# Substitutions in a minibinder against a CdvA-like protein

The target is the CdvA-like coiled-coil domain-containing protein from Candidatus Bathyarchaeota archaeon.

Target sequence: MFSWKASFEKINSEYETVLKKRQALNNLYNSGRISRFTFELFDKEMEEALTEIEKKKNILLEKMAAKFKEVEEQIRILERLLANYEIQYVGGEISEEDYQREIALLSMGLENARKELGIIKETMDRLTSDAKTVEVKTEAEPQTGNASETLTVEAKTEGQNLGN

Starting binder: SEIELLRESLKTMPGEEAIEIVFIAYDQLEDENGFEFSDDEQEEAERVYREAKEAGPDEARALLLAFVDRLEAALEAAQ

Predicted structure:
């Protein structure tokens, strides 16, 4: 059985680490502490890391989709078995004690499976929604250090002391 | 307690239902206990699932009871 929670947390951690590194790189460049050549060298490494994370995310999404279908099939199986127990009980084919025990376990299994299905769906939606976050990351790309030189003429900027 | 409920139900439950309930519980134990089964444990779980689905009811029950014992041991080791 596929476990997706640890993979999800690992992907999020790797993504956040790369974003922190990219922010630090942007700060170094925007403050004039590194050249454009040095910035581009390391920024390419960050972009490659993000590409690898995106590949891992897509693999995880595929595995989670397969798990979702597996849980859906388990729910269908348990529902059919629940119905079969009801019919057998009404027909006098099983004791009340056996019926009550098995229905309680089937009902608990169905509740747990439906909860699992909801969690998987919600997590997949969050992973897909993070693709829109890539657009925000692109907007956060550093401004060139040249803007710092031109700003010596004008000390005011909209992003004064940019808290980016 | 969940393990004990499973074990007791497996003594009388039909093999098909027992298979699905055990493996739903397997998935939920990871979710509720905050640990992850290893790749080897997941491969074993898949193997047991396939074998139980192809086995007769008595053989499936035996496979599932042995698997539940291993789940209990894994949970205790994670504590």
């Amino acid at each position: 059985m596929f476990s997706w929670k640890a993979s999800f947390e690992k992907i999020n951690s790797e993504y956040e680490t790369v974003l922190k590194k990219r922010q630090a790189l942007n700060n170094l460049y925007n403050s004039g502490r590194i050249s454009r050549f040095t910035f581009e060298l390391f920024d390419k490494e960050m972009e490659e890391a993000l590409t690898e994370i995106e590949k891992k995310k897509n693999i995880l999404l595929e595995k989670m989709a397969a798990k979702f279908k597996e849980v859906e099939e388990q729910i269908r199986i348990l529902e059919r078995l629940l119905a079969n127990y009801e019919i057998q009980y009404v027909g006098g084919e099983i004791s009340e004690e056996d019926y009550q025990r098995e229905i309680a376990l089937l009902s608990m299994g169905l509740e747990n499976a439906r909860k699992e299905l909801g969690i998987i769906k919600e997590t997949m939606d969050r992973l897909t929604s993070d693709a829109k976050t890539v657009e925000v990351k692109t907007e956060a790309e550093p401004q060139t250090g040249n803007a710092s030189e031109t700003l010596t003429v004008e000390a005011k900027t909209e992003g004064q002391n940019l808290g980016n | 307690s969940e393990i004990e409920l499973l074990r007791e139900s497996l003594k009388t439950m039909p093999g098909e239902e027992a298979i699905e309930i055990v493996f739903i519980a397997y998935d939920q134990l990871e979710d509720e206990n905050g640990f992850e089964f290893s790749d080897d444990e997941q491969e074993e779980a898949e193997r047991v699932y396939r074998e139980a689905k192809e086995a007769g009811p008595d053989e499936a029950r035996a496979l599932l009871l042995a698997f539940v014992d291993r789940l209990e041991a894994a949970l205790e080791a994670a504590q």

Every structure and binding outcome here is a computed prediction rather than a measurement.

1. Carrying I21→V and E46→R, the binder is predicted to attach far more firmly than the starting design. On helix 2, the smaller V21 keeps target L105 but leaves L78, while R46 on helix 3 releases target M1. The binder shifts: its M13 meets target Y85, I24 reaches target I77, and D27 hydrogen-bonds to target Q74. Valine may let the helix settle better, though neither substitution is tested alone. Both enter the baseline, the best design so far.

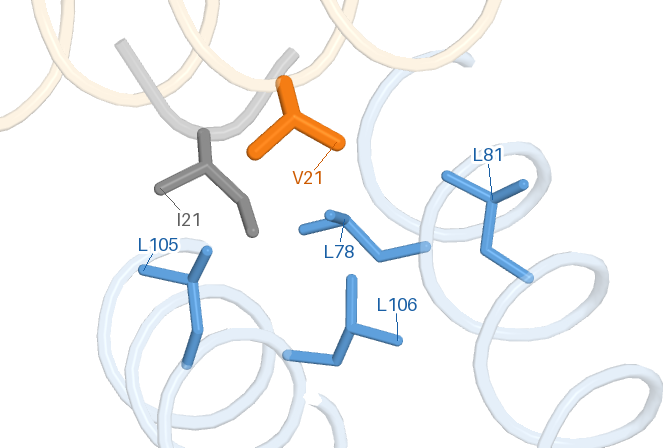
I21→V beside target L78, L81, L105 and L106, with the old side chain gray, the new one orange and target residues blue. The close-ups each come from a single predicted structure, whose polar contacts are dashed; only those that persist from model to model count as bonds in the text.

2. With S9→E and E30→D, the prediction against the baseline is far worse. On helix 1, S9 hydrogen-bonds to target E102, whereas E9 lies against target L105, possibly pushed away by like charge. Binder position 30 trades target M1 for a hydrogen bond to S3, and the binder's T12 loses its bond to target R101. The baseline stays.

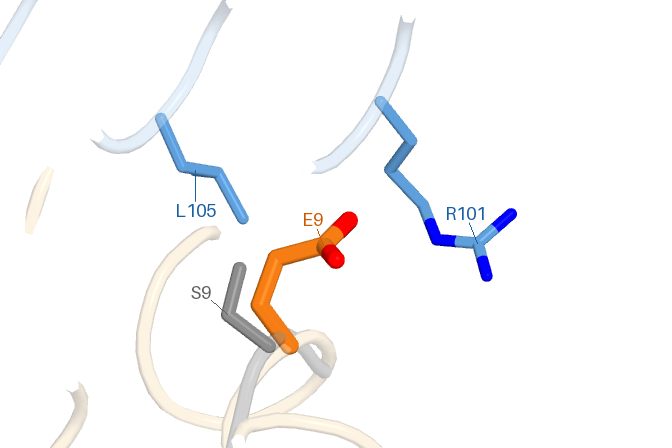
S9→E with target R101 and L105, the old binder overlaid on the new pose.

3. The modelled complex with L5→I, E20→Q and I24→L holds far less tightly than the baseline. I5 adds target M108, and Q20 leaves target I77 to hydrogen-bond with Q74. L24 abandons target I77 and L78 for G109 and A113. The binder moves, breaking its S9 and D27 hydrogen bonds, which the new contacts apparently fail to replace. The candidate is dropped.

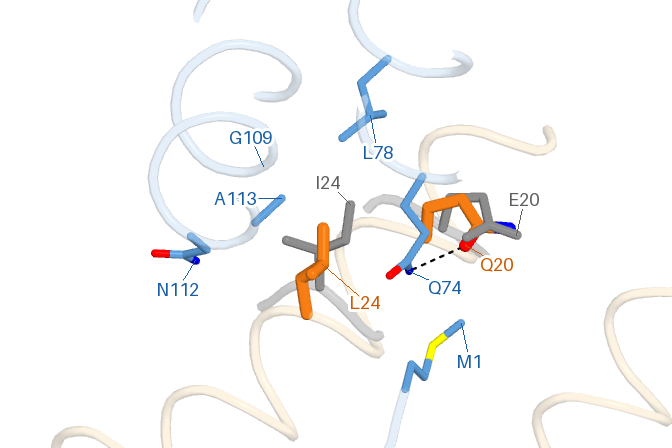
I24→L and E20→Q with target M1, Q74, L78, G109, N112 and A113, the old binder overlaid on the new pose.

4. The T12→M, E30→A candidate is expected to bind far less strongly and is discarded. It cannot be placed reliably, so its contacts are unknown. Methionine lacks the hydroxyl that T12 can offer target R101, and alanine shortens a side chain resting on target M1. Either loss could matter.

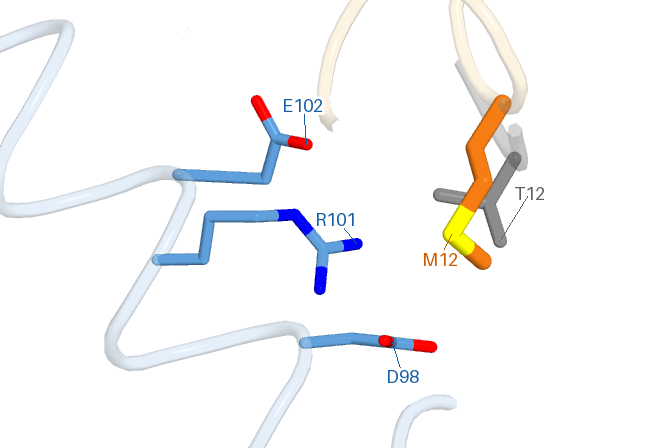
T12→M with target D98, R101 and E102.

5. Carrying L5→M and D31→T, the binder is predicted to attach about as firmly as the baseline. M5 spreads from target L105 onto A104 and M108. T31 gives up a salt bridge to target K67 but also removes a negative charge near target E116. Gains and losses may cancel, and neither substitution is kept.

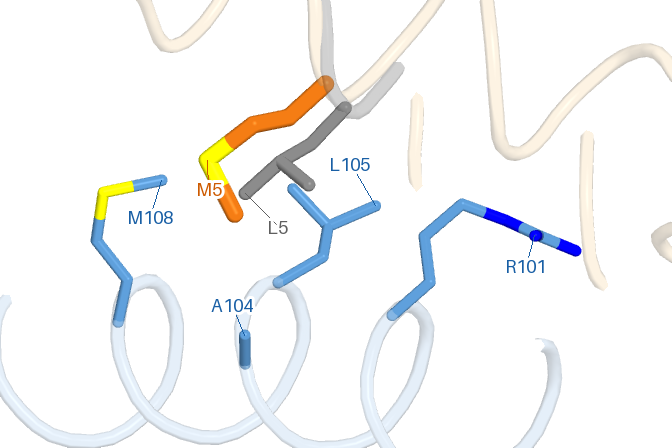
L5→M with target R101, A104, L105 and M108.

6. For E8→F with I24→L, the computed result is far worse than the baseline. F8 only grazes target R101, whose positive charge suits the original glutamate. L24 again leaves target I77 and L78 as the binder shifts. This echo of candidate 3 suggests that isoleucine's branching fits the hydrophobic patch better, although leucine is never tried alone. Both are dropped.

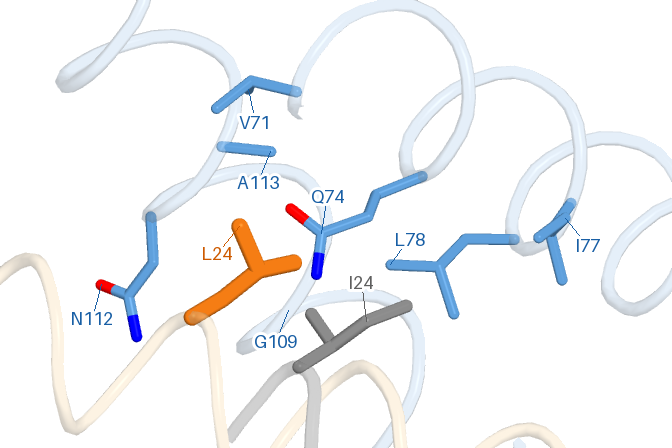
I24→L with target V71, Q74, I77, L78, G109, N112 and A113.

7. The complex with E8→Y and Y26→I is predicted to hold far less tightly, so the baseline stands. No dependable arrangement emerges to explain why. In the baseline, Y26 only brushes target M1, while E8 rests against target R101. A second setback involving an aromatic at position 8 hints that glutamate suits it better.

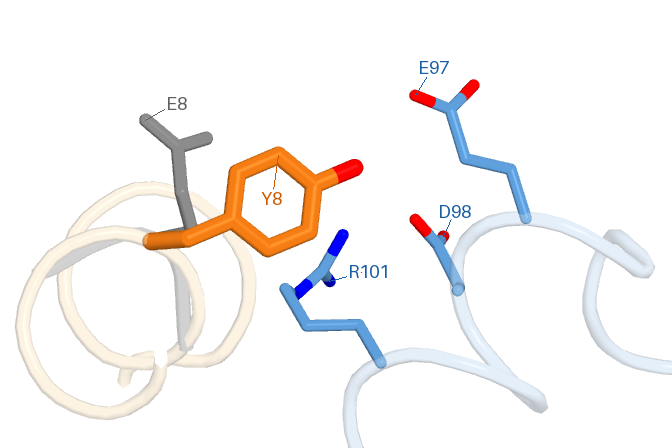
E8→Y with target E97, D98 and R101, the candidate overlaid on the earlier design's pose.

8. The E17→D, E32→V, E36→D candidate is expected to bind more strongly. D17 keeps the contact with target L81, and loop position 36 has no lasting partner before or after. Where E32 merely skims target N112, V32 sits against N112 and E116. Removing a negative charge near target E116 plausibly helps, but no candidate isolates that effect. All three join the baseline.

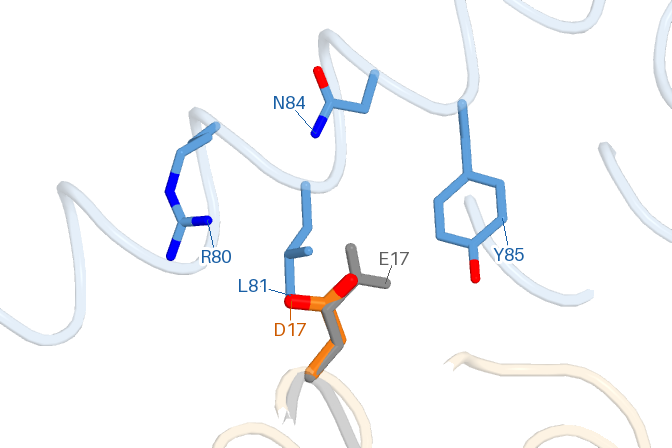
E17→D with target R80, L81, N84 and Y85.

9. Carrying D27→S, D31→G and F35→I, the binder attaches with roughly equal predicted firmness. S27 preserves the hydrogen bond to target Q74 and adds one to K67. G31 loses the salt bridge to target K67 along with the likely repulsion from E116, perhaps an even trade. The binder's loop position 35 remains unengaged. Nothing is carried forward.

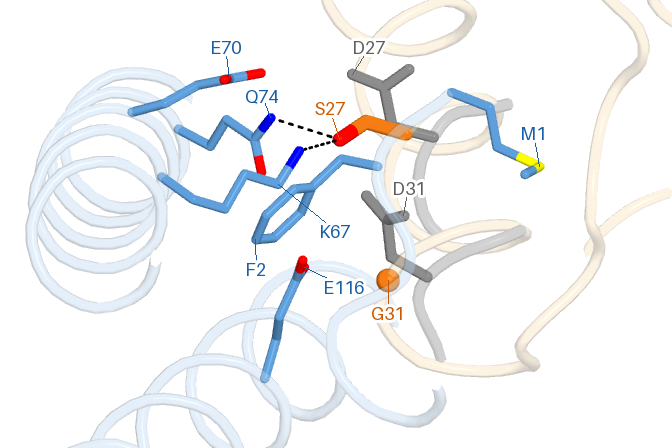
D27→S and D31→G with target M1, F2, K67, E70, Q74 and E116.

10. Set against the baseline, M13→D with Q28→F is predicted to be far worse. In the loop, charged D13 loses methionine's contact with the aromatic target residue Y85. F28 touches target N112 and K115, but its ring cannot reproduce glutamine's hydrogen bond to the target's G109 backbone. Either loss may drive the accompanying shift, which separates binder S9 from target E102. Both substitutions are discarded.

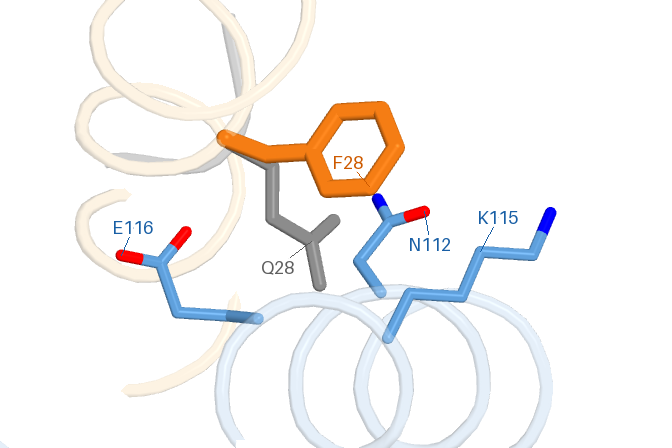
Q28→F with target N112, K115 and E116, the old binder overlaid on the new pose.

11. The modelled complex with A25→F and D27→S holds about as tightly as the baseline. Unlike alanine, F25 reaches target L105 and G109, but binder V21 loses L105, so one hydrophobic contact may simply replace another. S27 again maintains the bond to target Q74. The baseline is unchanged.

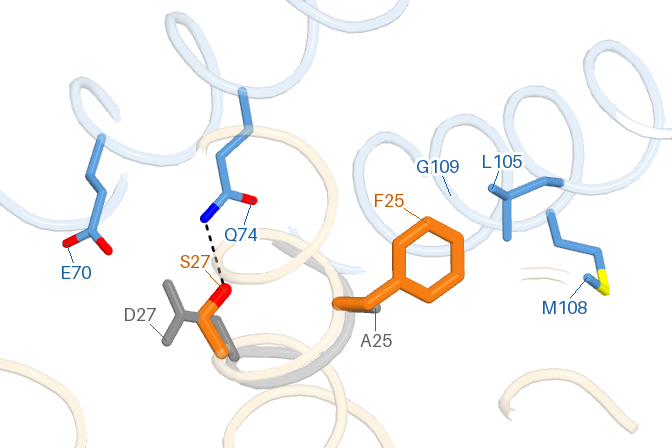
D27→S and A25→F with target E70, Q74, L105, M108 and G109.

12. The E16→G, A25→F candidate is expected to bind about as strongly as the baseline. Neither helix 2 position engages the target consistently, before or after, and V21 again loses target L105. The ring apparently has no dependable site to occupy. Neither substitution is kept.

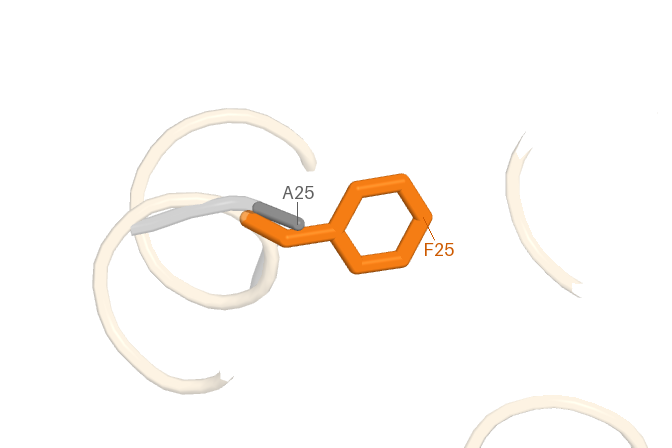
A25→F, with no target residue close enough to draw.

13. Carrying A25→F and D31→G, the binder is predicted to attach with much the same firmness. F25 finds no steady partner. G31 gives up bonds to target K5 and K67 and only grazes E116 and I119, suggesting that aspartate brings little net benefit between opposite charges. Binder E8, V21 and D27 also lose contacts, with no evident cost. The baseline stays.

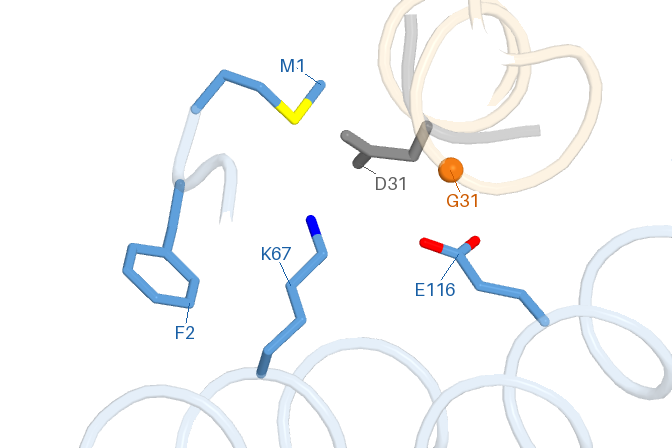
D31→G with target M1, F2, K67 and E116.

14. For A25→F, D31→G and F35→I together, the prediction is roughly equivalent to the baseline. F25 lies against target L105 and G109, while V21 again loses that leucine. G31 sheds its salt bridge, and I35 remains unengaged. New contacts from binder E2 to target N112 and binder V32 to target K115 may compensate. The candidate is set aside.

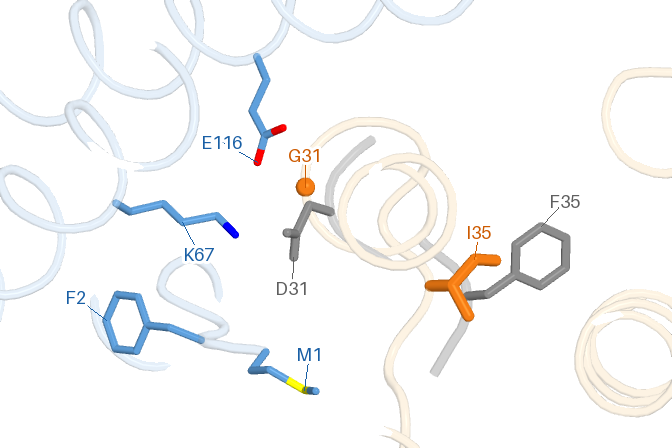
D31→G and F35→I with target M1, F2, K67 and E116.

15. The complex with P14→A and D27→S is computed to hold about as tightly as the baseline. In the loop, A14 loses only proline's faint touch on target Y85. S27 once more bonds to target Q74, suggesting that this interaction needs no negative charge. Neither substitution is adopted.

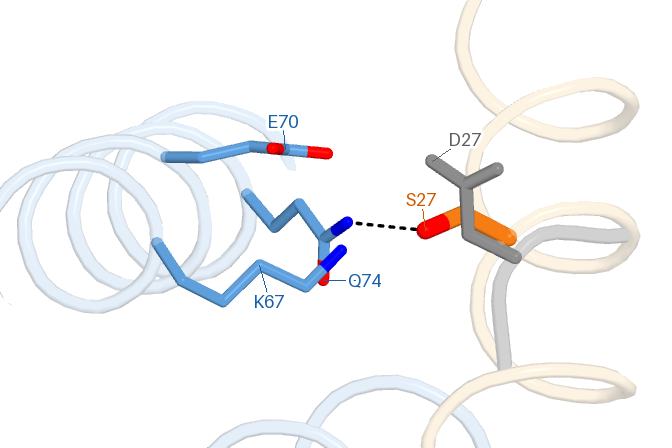
D27→S with target K67, E70 and Q74.

The best design overall is candidate 8, carrying E17→D, I21→V, E32→V, E36→D and E46→R. It is predicted to bind far better than the start, with a confidently modelled interface.

Final binder: SEIELLRESLKTMPGEDAIEVVFIAYDQLEDVNGFDFSDDEQEEARRVYREAKEAGPDEARALLLAFVDRLEAALEAAQ

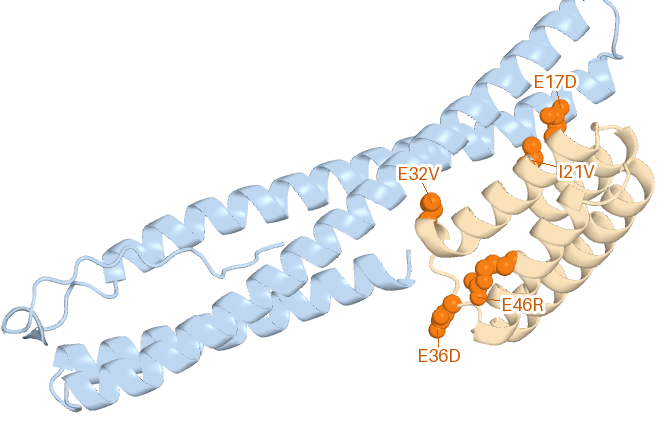
The final complex, with the target pale blue, the binder pale orange and side chains that differ from the start as orange spheres.

The predictions favor hydrophobic binder side chains across the target's helices: L5, L6 and V21 against target L105, I24 against I77 and L78, and M13 against Y85. Around them, they favor polar partners: binder E8 and T12 for target R101, a small hydroxyl at position 9 for target E102, aspartate or serine at 27 for target Q74, and Q28 for the target's G109 backbone. An uncharged side chain at 32 appears to suit target N112 and E116, while binder positions 25, 31 and 35 tolerate the changes tried.

Because substitutions always come in groups, individual blame remains an inference. With that limit, the predictions favor a binder that avoids leucine at 24, acidic side chains at 9 and 13, methionine at 12, and aromatic rings at 8 and 28.